The target is a TrmB transcriptional regulator from Candidatus Roizmanbacteria, possibly just one domain of it. The site spans short strands and neighbouring helices, mixing charged and hydrophobic side chains.

Target: MKKILKKIGLTDNEAKLYIVALRNGPVTITTLAKNAGIKRTTTYSCVSNLKEKGLLSEGKIQKEKIYKAVDPDVLIDIVKTNQEKWHECQKELETIVPQLKAVINNKANISKIEIYEGLKIYGI

Starting antibody Fv: VH: QVQLLESGAELARPGASVKLSCKASGYTDTGRLIQWVRQRPGQGLEWIGAIYLHSGITRYSQKFKGKATLTADTSSSTASMQLSSLASEDSAVYYCARIWQNYGYWGQGTSVTVSS VL: DIQMTQSPSSLSASLGGKVTITCKANQDIYNFLAWYQHKPGKGPRLLIYYADDLKSGISSRFSGSGSGRDYSFSISNLEPEDAATYYCLQELDFPLTFGGGTKLEIK

Computed backbone of the complex, before any changes:
Amino acid sequence: MKKILKKIGLTDNEAKLYIVALRNGPVTITTLAKNAGIKRTTTYSCVSNLKEKGLLSEGKIQKEKIYKAVDPDVLIDIVKTNQEKWHECQKELETIVPQLKAVINNKANISKIEIYEGLKIYGI
Amino acid sequence: QVQLLESGAELARPGASVKLSCKASGYTDTGRLIQWVRQRPGQGLEWIGAIYLHSGITRYSQKFKGKATLTADTSSSTASMQLSSLASEDSAVYYCARIWQNYGYWGQGTSVTVSS
Amino acid sequence: DIQMTQSPSSLSASLGGKVTITCKANQDIYNFLAWYQHKPGKGPRLLIYYADDLKSGISSRFSGSGSGRDYSFSISNLEPEDAATYYCLQELDFPLTFGGGTKLEIK
Repeated sequence: MKKILKKIGLTDNEAKLYIVALRNGPVTITTLAKNAGIKRTTTYSCVSNLKEKGLLSEGKIQKEKIYKAVDPDVLIDIVKTNQEKWHECQKELETIVPQLKAVINNKANISKIEIYEGLKIYGI
Repeated sequence: QVQLLESGAELARPGASVKLSCKASGYTDTGRLIQWVRQRPGQGLEWIGAIYLHSGITRYSQKFKGKATLTADTSSSTASMQLSSLASEDSAVYYCARIWQNYGYWGQGTSVTVSS
Repeated sequence: DIQMTQSPSSLSASLGGKVTITCKANQDIYNFLAWYQHKPGKGPRLLIYYADDLKSGISSRFSGSGSGRDYSFSISNLEPEDAATYYCLQELDFPLTFGGGTKLEIK
């Protein structure tokens, strides 16, 4: 479980916290930190990142924030989206690679011109 | 603050498709999520689905899978919803919104009318 | 999917009075609940989030309460501008789901 979550882009701590949240349902930072064996300060930053990634939902009971893991089906949607992005990236790169190769060739040609003009061997 | 500007009203025939757009501005941080909600005449609000503007990740209500297709253009901060195979029951006002996780920003609504 | 049962479906009340609207979920939703006001021709307006937190800029005449599956929303000292349809929204999990709505008329 943790290995595939890391491939999707979660840190080791984020993967642990997501799994803890899945097992326990809506829980506080204190419960997340305790059950994951992670320092409270680190848990706050991991929770913030998981929320940004759409993997945790934030709620509040009696002035205490609680967090619920989003249904794991979202992980499949993340992978599908990344596949589409990589496919589009490949298409764009296929048109750009010749231009990148030309940058190398243009640099070599510029160097030849500078040497020629610097020597002033003109008039033959 | 967040502002959501929706495209104009649509009139369509049964079986056609329409594409609605929603331009977002004023986002201050992460979680640039746009959601779509409809209201048919005399009915309540129905959640259709959601899309993350930067990643393109989507979620759909089961009812709208195959009916709605959500896309995003990150360069223009625009979310779009295509409604396919339109029928009279698809006539409604469609909202784009940023709700969930205590947000509550809504577009003005786009009317879609499907008539023969 | 989480289902929200909102009641009543319509309500009529006098100026200066108080009304209470309820939403019941088919499972515990742990205060992942919002209340919205919706007037014709406008987008909905968020009033309450986390079940009982008043949104900044919203009158304290609006209040929310509840826990578990059972949630309530109240408007005190009713004003003419409170005539609208009110919705609860569960925010625990996708798909997000609204209650059926309560149309409030002021007499």

Numbering is sequential along each chain. Binder residues are marked heavy or light, and all others are the target's. Every structure and outcome here is a computer prediction, untested by experiment. The starting design is the first running best.

## Design 1

Problem: Light Asn31 packs on Ile61. How does light N31E fare?

Solution: It ranks far lower, and the antibody cannot be placed with confidence. A charged carboxylate probably sits poorly against hydrophobic Ile61.

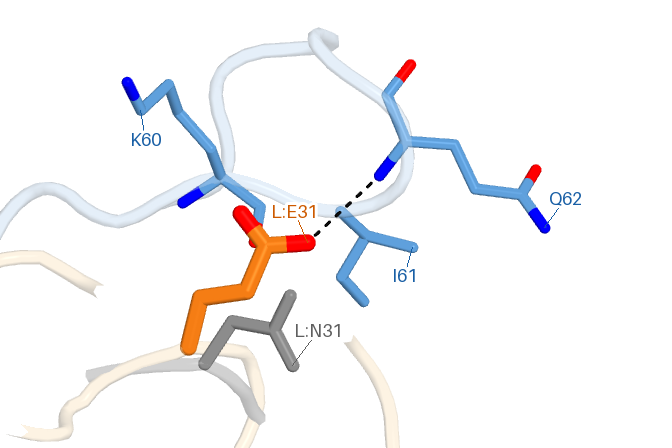
Light N31E near Lys60, Ile61 and Gln62, with the old side chain gray, the new one orange and the target blue. The close-ups each come from a single predicted structure, whose polar contacts are dashed; some don't hold up in repeat predictions, and the text doesn't count them.

## Design 2

Problem: Heavy Ser55 grazes Thr81 and Lys85, and heavy Gly56 grazes Thr81. What do heavy S55L and G56D do together?

Solution: The pair ranks lower, with no reliable pose. Added bulk or the loss of glycine's flexibility may disturb the loop.

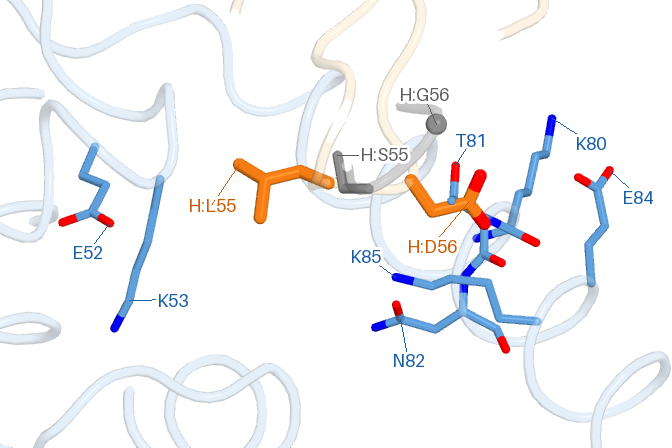
Heavy S55L and G56D, overlaid on the earlier pose near Thr81 and Lys85.

## Design 3

Problem: Heavy Ile57 packs on Ile78 and Thr81. What follows from heavy I57A?

Solution: The design ranks far lower, and its placement is uncertain. Alanine is likely too short to cover this patch of helix.

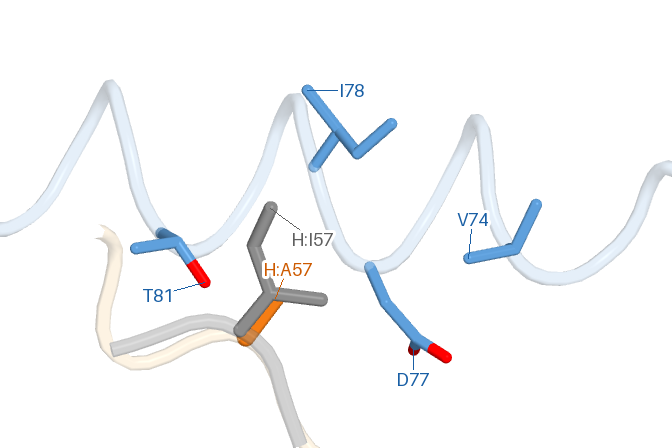
Heavy I57A, overlaid near Ile78 and Thr81.

## Design 4

Problem: Heavy Thr30 rests against Glu52, and light Tyr30 against Pro26. How do heavy T30H and light Y30E compare?

Solution: Together they rank far lower, without a dependable pose. Losing an aromatic ring against proline could be costly, though the histidine may also contribute.

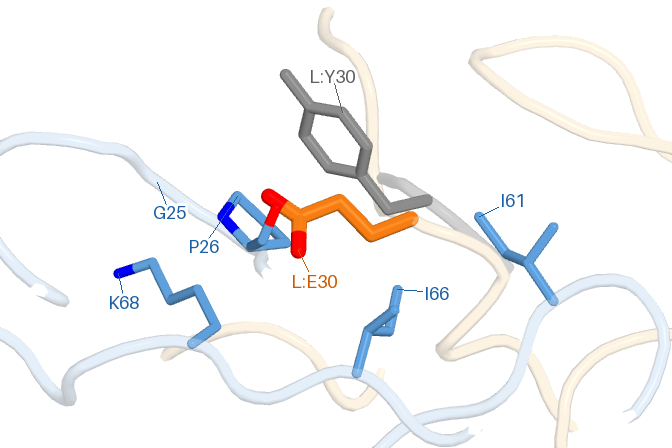
Light Y30E, overlaid near Pro26, Ile61 and Ile66.

## Design 5

Problem: Heavy Trp100 hydrogen-bonds to Ser57 and packs on it and Val70. Light Asp93 forms a salt bridge with Lys68, close to the like-charged Asp71. What about heavy W100D with light D93E?

Solution: This design ranks lower, and no clear pose emerges. The glutamate keeps its position negative, so replacing a broad ring with a small acid beside Val70 is the likelier cause.

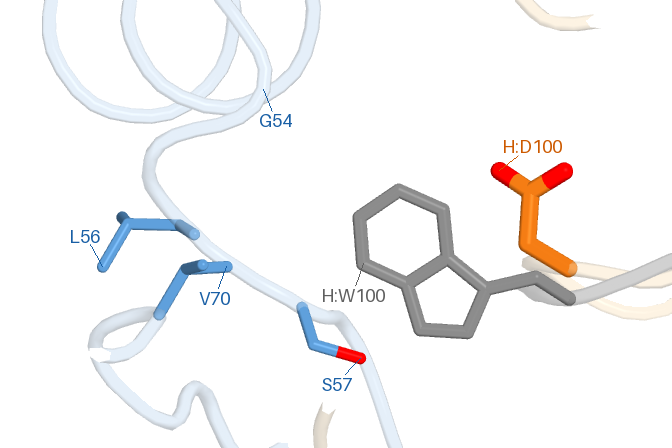
Heavy W100D, overlaid near Ser57 and Val70.

## Design 6

Problem: Heavy Ile57 contacts Ile78 and Thr81, while light Phe32 lies across Ser57, Glu58, Gly59, Ile66 and Lys68. Where do heavy I57N and light F32Q rank?

Solution: They rank far lower, with the binding geometry unresolved. Both trade hydrophobic surface for a polar amide, plausibly weakening the packing of both chains.

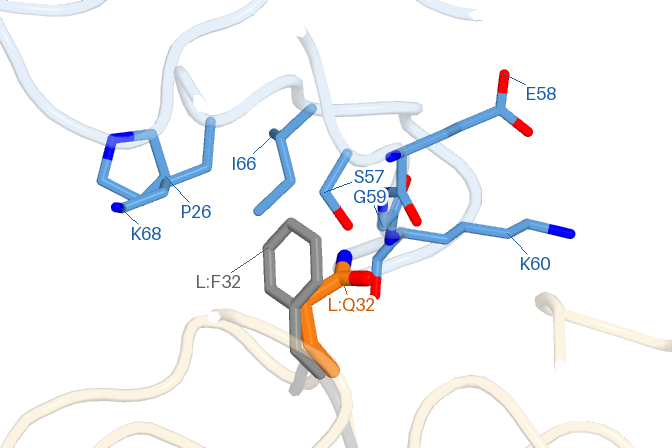
Light F32Q, overlaid near Ser57, Gly59, Ile66 and Lys68.

## Design 7

Problem: Heavy Tyr52 only brushes Gly54. What is the effect of heavy Y52G?

Solution: It ranks far lower and has no trustworthy pose. So faint a contact does not explain this, but the ring may support its own loop.

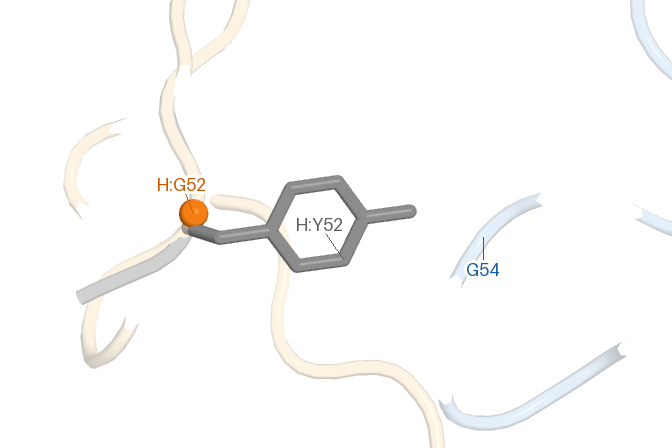
Heavy Y52G, overlaid near Gly54.

## Design 8

Problem: Light Asp53 forms a salt bridge with Lys60. How does light D53L do?

Solution: The substitution ranks far lower, leaving the docking uncertain. Leucine cannot pair with lysine's charge, which suggests that the bridge matters.

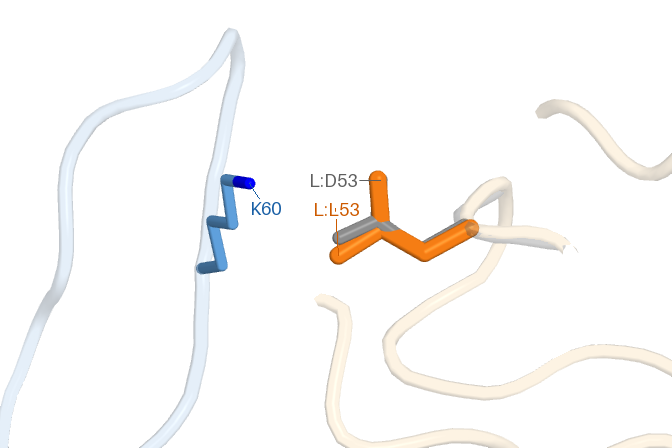
Light D53L, overlaid near Lys60.

## Design 9

Problem: Heavy Ile57 sits on Ile78 and Thr81, and light Asn31 on Ile61. What happens with heavy I57P and light N31P?

Solution: The result ranks far lower, with no convincing placement. Proline restricts the backbone and removes its amide hydrogen, so either loop could be distorted.

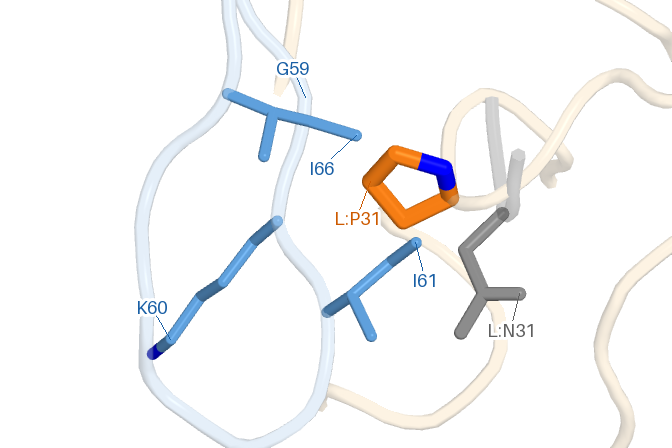
Light N31P, overlaid near Lys60 and Ile61.

## Design 10

Problem: Light Phe32 covers Ser57 through Gly59, Ile66 and Lys68, and light Asp93 pairs with Lys68. How do light F32Y and D93G fare?

Solution: This pair ranks far lower, and the complex is poorly defined. Glycine cannot keep the salt bridge, and tyrosine's hydroxyl may fit badly, but their effects cannot be separated.

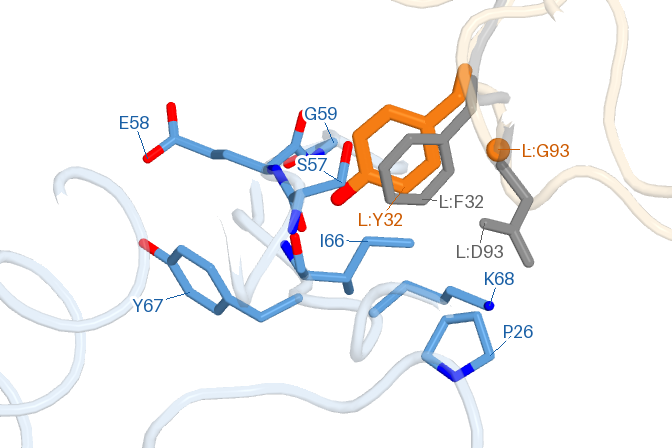
Light F32Y and D93G, overlaid near Ser57, Ile66 and Lys68.

## Design 11

Problem: Heavy Asp29 has no steady target contact, and heavy Gln101 hydrogen-bonds to the backbone of Leu56. What do heavy D29S and Q101N bring?

Solution: They rank higher, and both carry forward into a new running best. Heavy Ser29 skims Glu52, Lys53 and Gly54, while heavy Asn101 skims Ser57 and Glu58. These faint contacts explain little, though removing a negative charge near Glu52 may help.

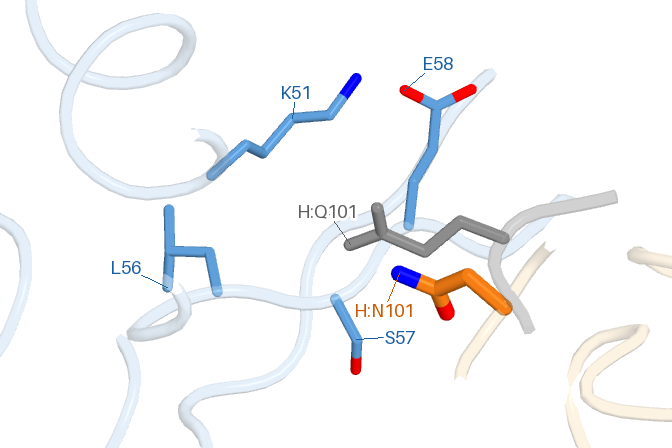
Heavy Q101N beside Leu56, Ser57 and Glu58.

## Design 12

Problem: Light Leu92 packs on Lys68 and makes a backbone hydrogen bond to it. Where does light L92E rank?

Solution: Far lower than the running best, and without a credible pose. Although glutamate could pair with lysine, this position seems to need nonpolar packing, perhaps along the lysine's hydrocarbon stem.

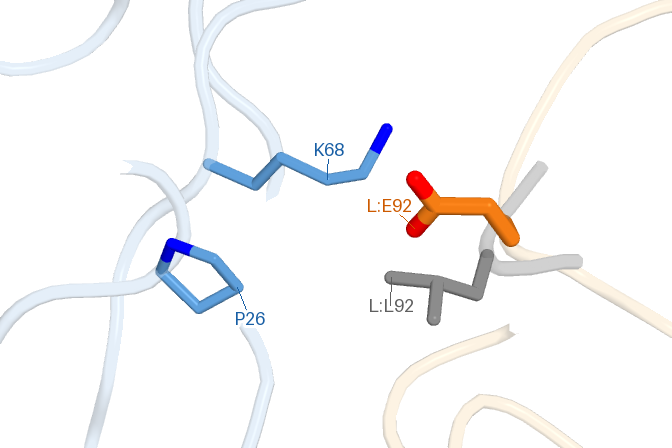
Light L92E beside Pro26 and Lys68.

## Design 13

Problem: Light Leu92 still has its packing and backbone bond with Lys68. Where does light L92F rank?

Solution: It ranks higher and becomes the running best. Light Phe92 keeps both interactions and reaches Pro26, while light Phe32 regains its starting contact with Ile66. The larger ring probably fills the space between Pro26 and Lys68 better.

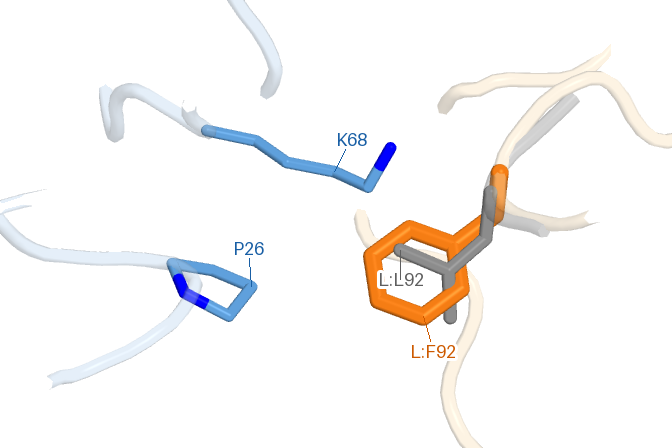
Light L92F beside Pro26 and Lys68.

## Design 14

Problem: Light Phe32 spans Ser57 through Gly59, Ile66 and Lys68, whereas light Ala51 makes no lasting target contact. What comes of light F32W with A51G?

Solution: The design ranks higher, so both substitutions join the running best. Light Trp32 keeps the packing and adds hydrogen bonds to Ser57 and the Glu58 backbone. Heavy Asn101 gains bonds to the same partners, and heavy Trp100 now packs on Leu56.

Tryptophan's broad ring and hydrogen-bond donor plausibly suit these strands. Light Gly51 stays off the target but might make room, so neither substitution earns sole credit.

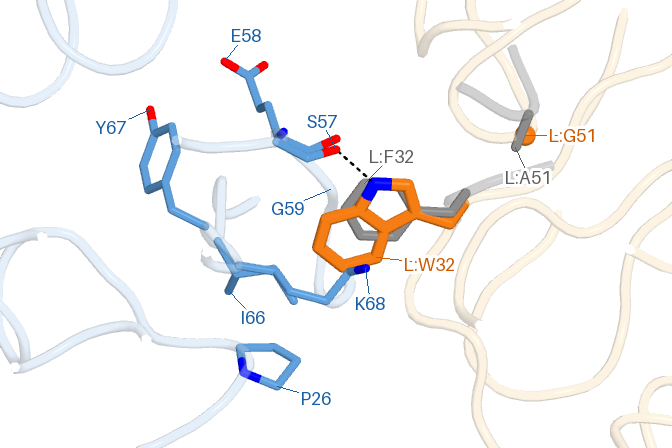
Light F32W and A51G near Ser57, Glu58, Ile66 and Lys68.

## Design 15

Problem: In the running best, heavy His54 packs on Asp77, Lys80 and Thr81, and hydrogen-bonds to Glu84 and, through its backbone, Asp77. Light Trp32 has the contacts just described. How do heavy H54K and light W32H compare?

Solution: They rank far lower, and confidence in the pose is lost. Histidine offers less surface than tryptophan, and the new lysine may be repelled by Lys80. Either could be responsible.

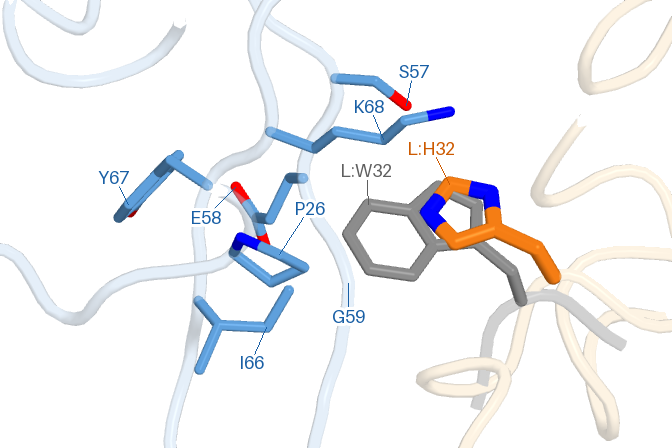
Light W32H beside Ser57, Glu58, Ile66 and Lys68.

## Design 16

Problem: Heavy Ser55 packs on Ile76 and Asp77, bonding to Asp77 through both side chain and backbone. Heavy Ile57 now rests on Asp73 and Ile76. What do heavy S55T and I57L do?

Solution: The design ranks about level, so the running best stays. The pose shifts: heavy Thr55 makes a backbone hydrogen bond to Lys85, and heavy Leu57 packs on Val74, Asp77 and Ile78.

Heavy Tyr52, His54 and Arg59 gain contacts with Gly54, Glu52 and Val74, respectively. Heavy Ser29 loses its bond to the Glu52 backbone, and heavy Arg32 loses its Asp77 salt bridge and Ile78 packing. The gains and losses may roughly cancel.

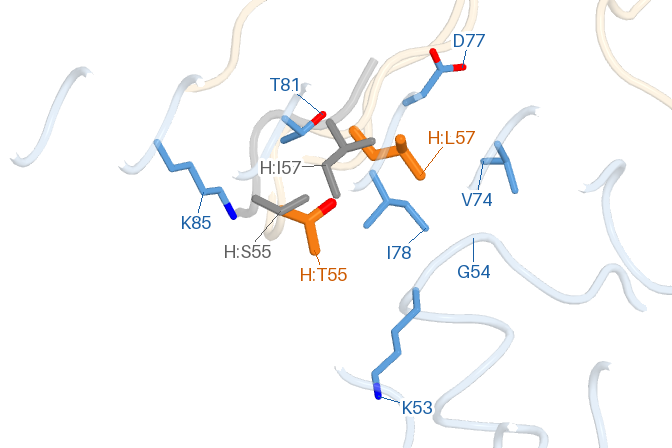
Heavy I57L and S55T near Val74, Ile78 and Lys85, with the old binder laid onto the new pose.

## Design 17

Problem: Heavy Thr30 lightly touches Lys51, Glu52 and Gly54, and heavy Ser55 holds Ile76 and Asp77. How does heavy T30S fare with S55T?

Solution: The combination ranks far lower. Heavy Ser30 only grazes Glu52, and heavy Thr55 again bonds to Lys85 in a shifted pose. Heavy Tyr52 and His54 gain contacts with Gly54 and Glu52, while heavy Ser29 and Arg32 lose the same ones as before.

Both shifted designs share S55T, which may drive the movement. The contacts do not settle whether T30S or the absence of I57L explains the drop.

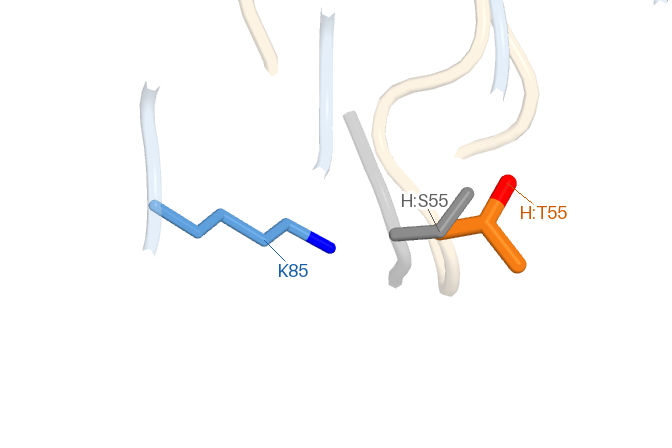
Heavy S55T near Lys85, with the old binder laid onto the new pose.

## What the target wants

Design 14 is the overall best, carrying heavy D29S and Q101N with light F32W, A51G and L92F. It ranks far higher than the start, and its predicted interface is moderately confident.

Final design: VH: QVQLLESGAELARPGASVKLSCKASGYTSTGRLIQWVRQRPGQGLEWIGAIYLHSGITRYSQKFKGKATLTADTSSSTASMQLSSLASEDSAVYYCARIWNNYGYWGQGTSVTVSS VL: DIQMTQSPSSLSASLGGKVTITCKANQDIYNWLAWYQHKPGKGPRLLIYYGDDLKSGISSRFSGSGSGRDYSFSISNLEPEDAATYYCLQEFDFPLTFGGGTKLEIK

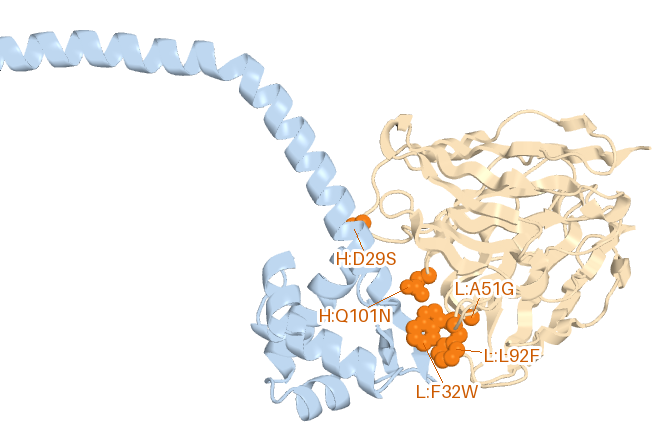
The whole final complex, with the target pale blue, the binder pale orange and side chains that differ from the start as orange spheres.

Around the strands, the predictions favor large aromatic rings: light Trp32 across Ser57 through Gly59, Ile66 and Lys68; light Phe92 against Pro26 and Lys68; and heavy Trp100 over Leu56, Ser57 and Val70. Light Trp32 and heavy Asn101 supply hydrogen bonds to Ser57 and the Glu58 backbone. Lys60 is best met by acids, here light Asp52 and Asp53.

Along the helix, the favored design pairs heavy Arg32 with Asp77 and heavy Arg59 with Asp71 and Asp73, although neither arginine is varied. It keeps the ring of heavy Tyr52, hydrogen-bonding heavy His54, small heavy Ser55 and a sizeable aliphatic side chain at heavy 57.

The predictions argue against acids at light 31 or 92, removing the charge at light 53, and shrinking heavy 52 or 57. Prolines in the contact loops and small polar replacements for the central aromatics also look unfavorable, though that evidence comes only from paired substitutions.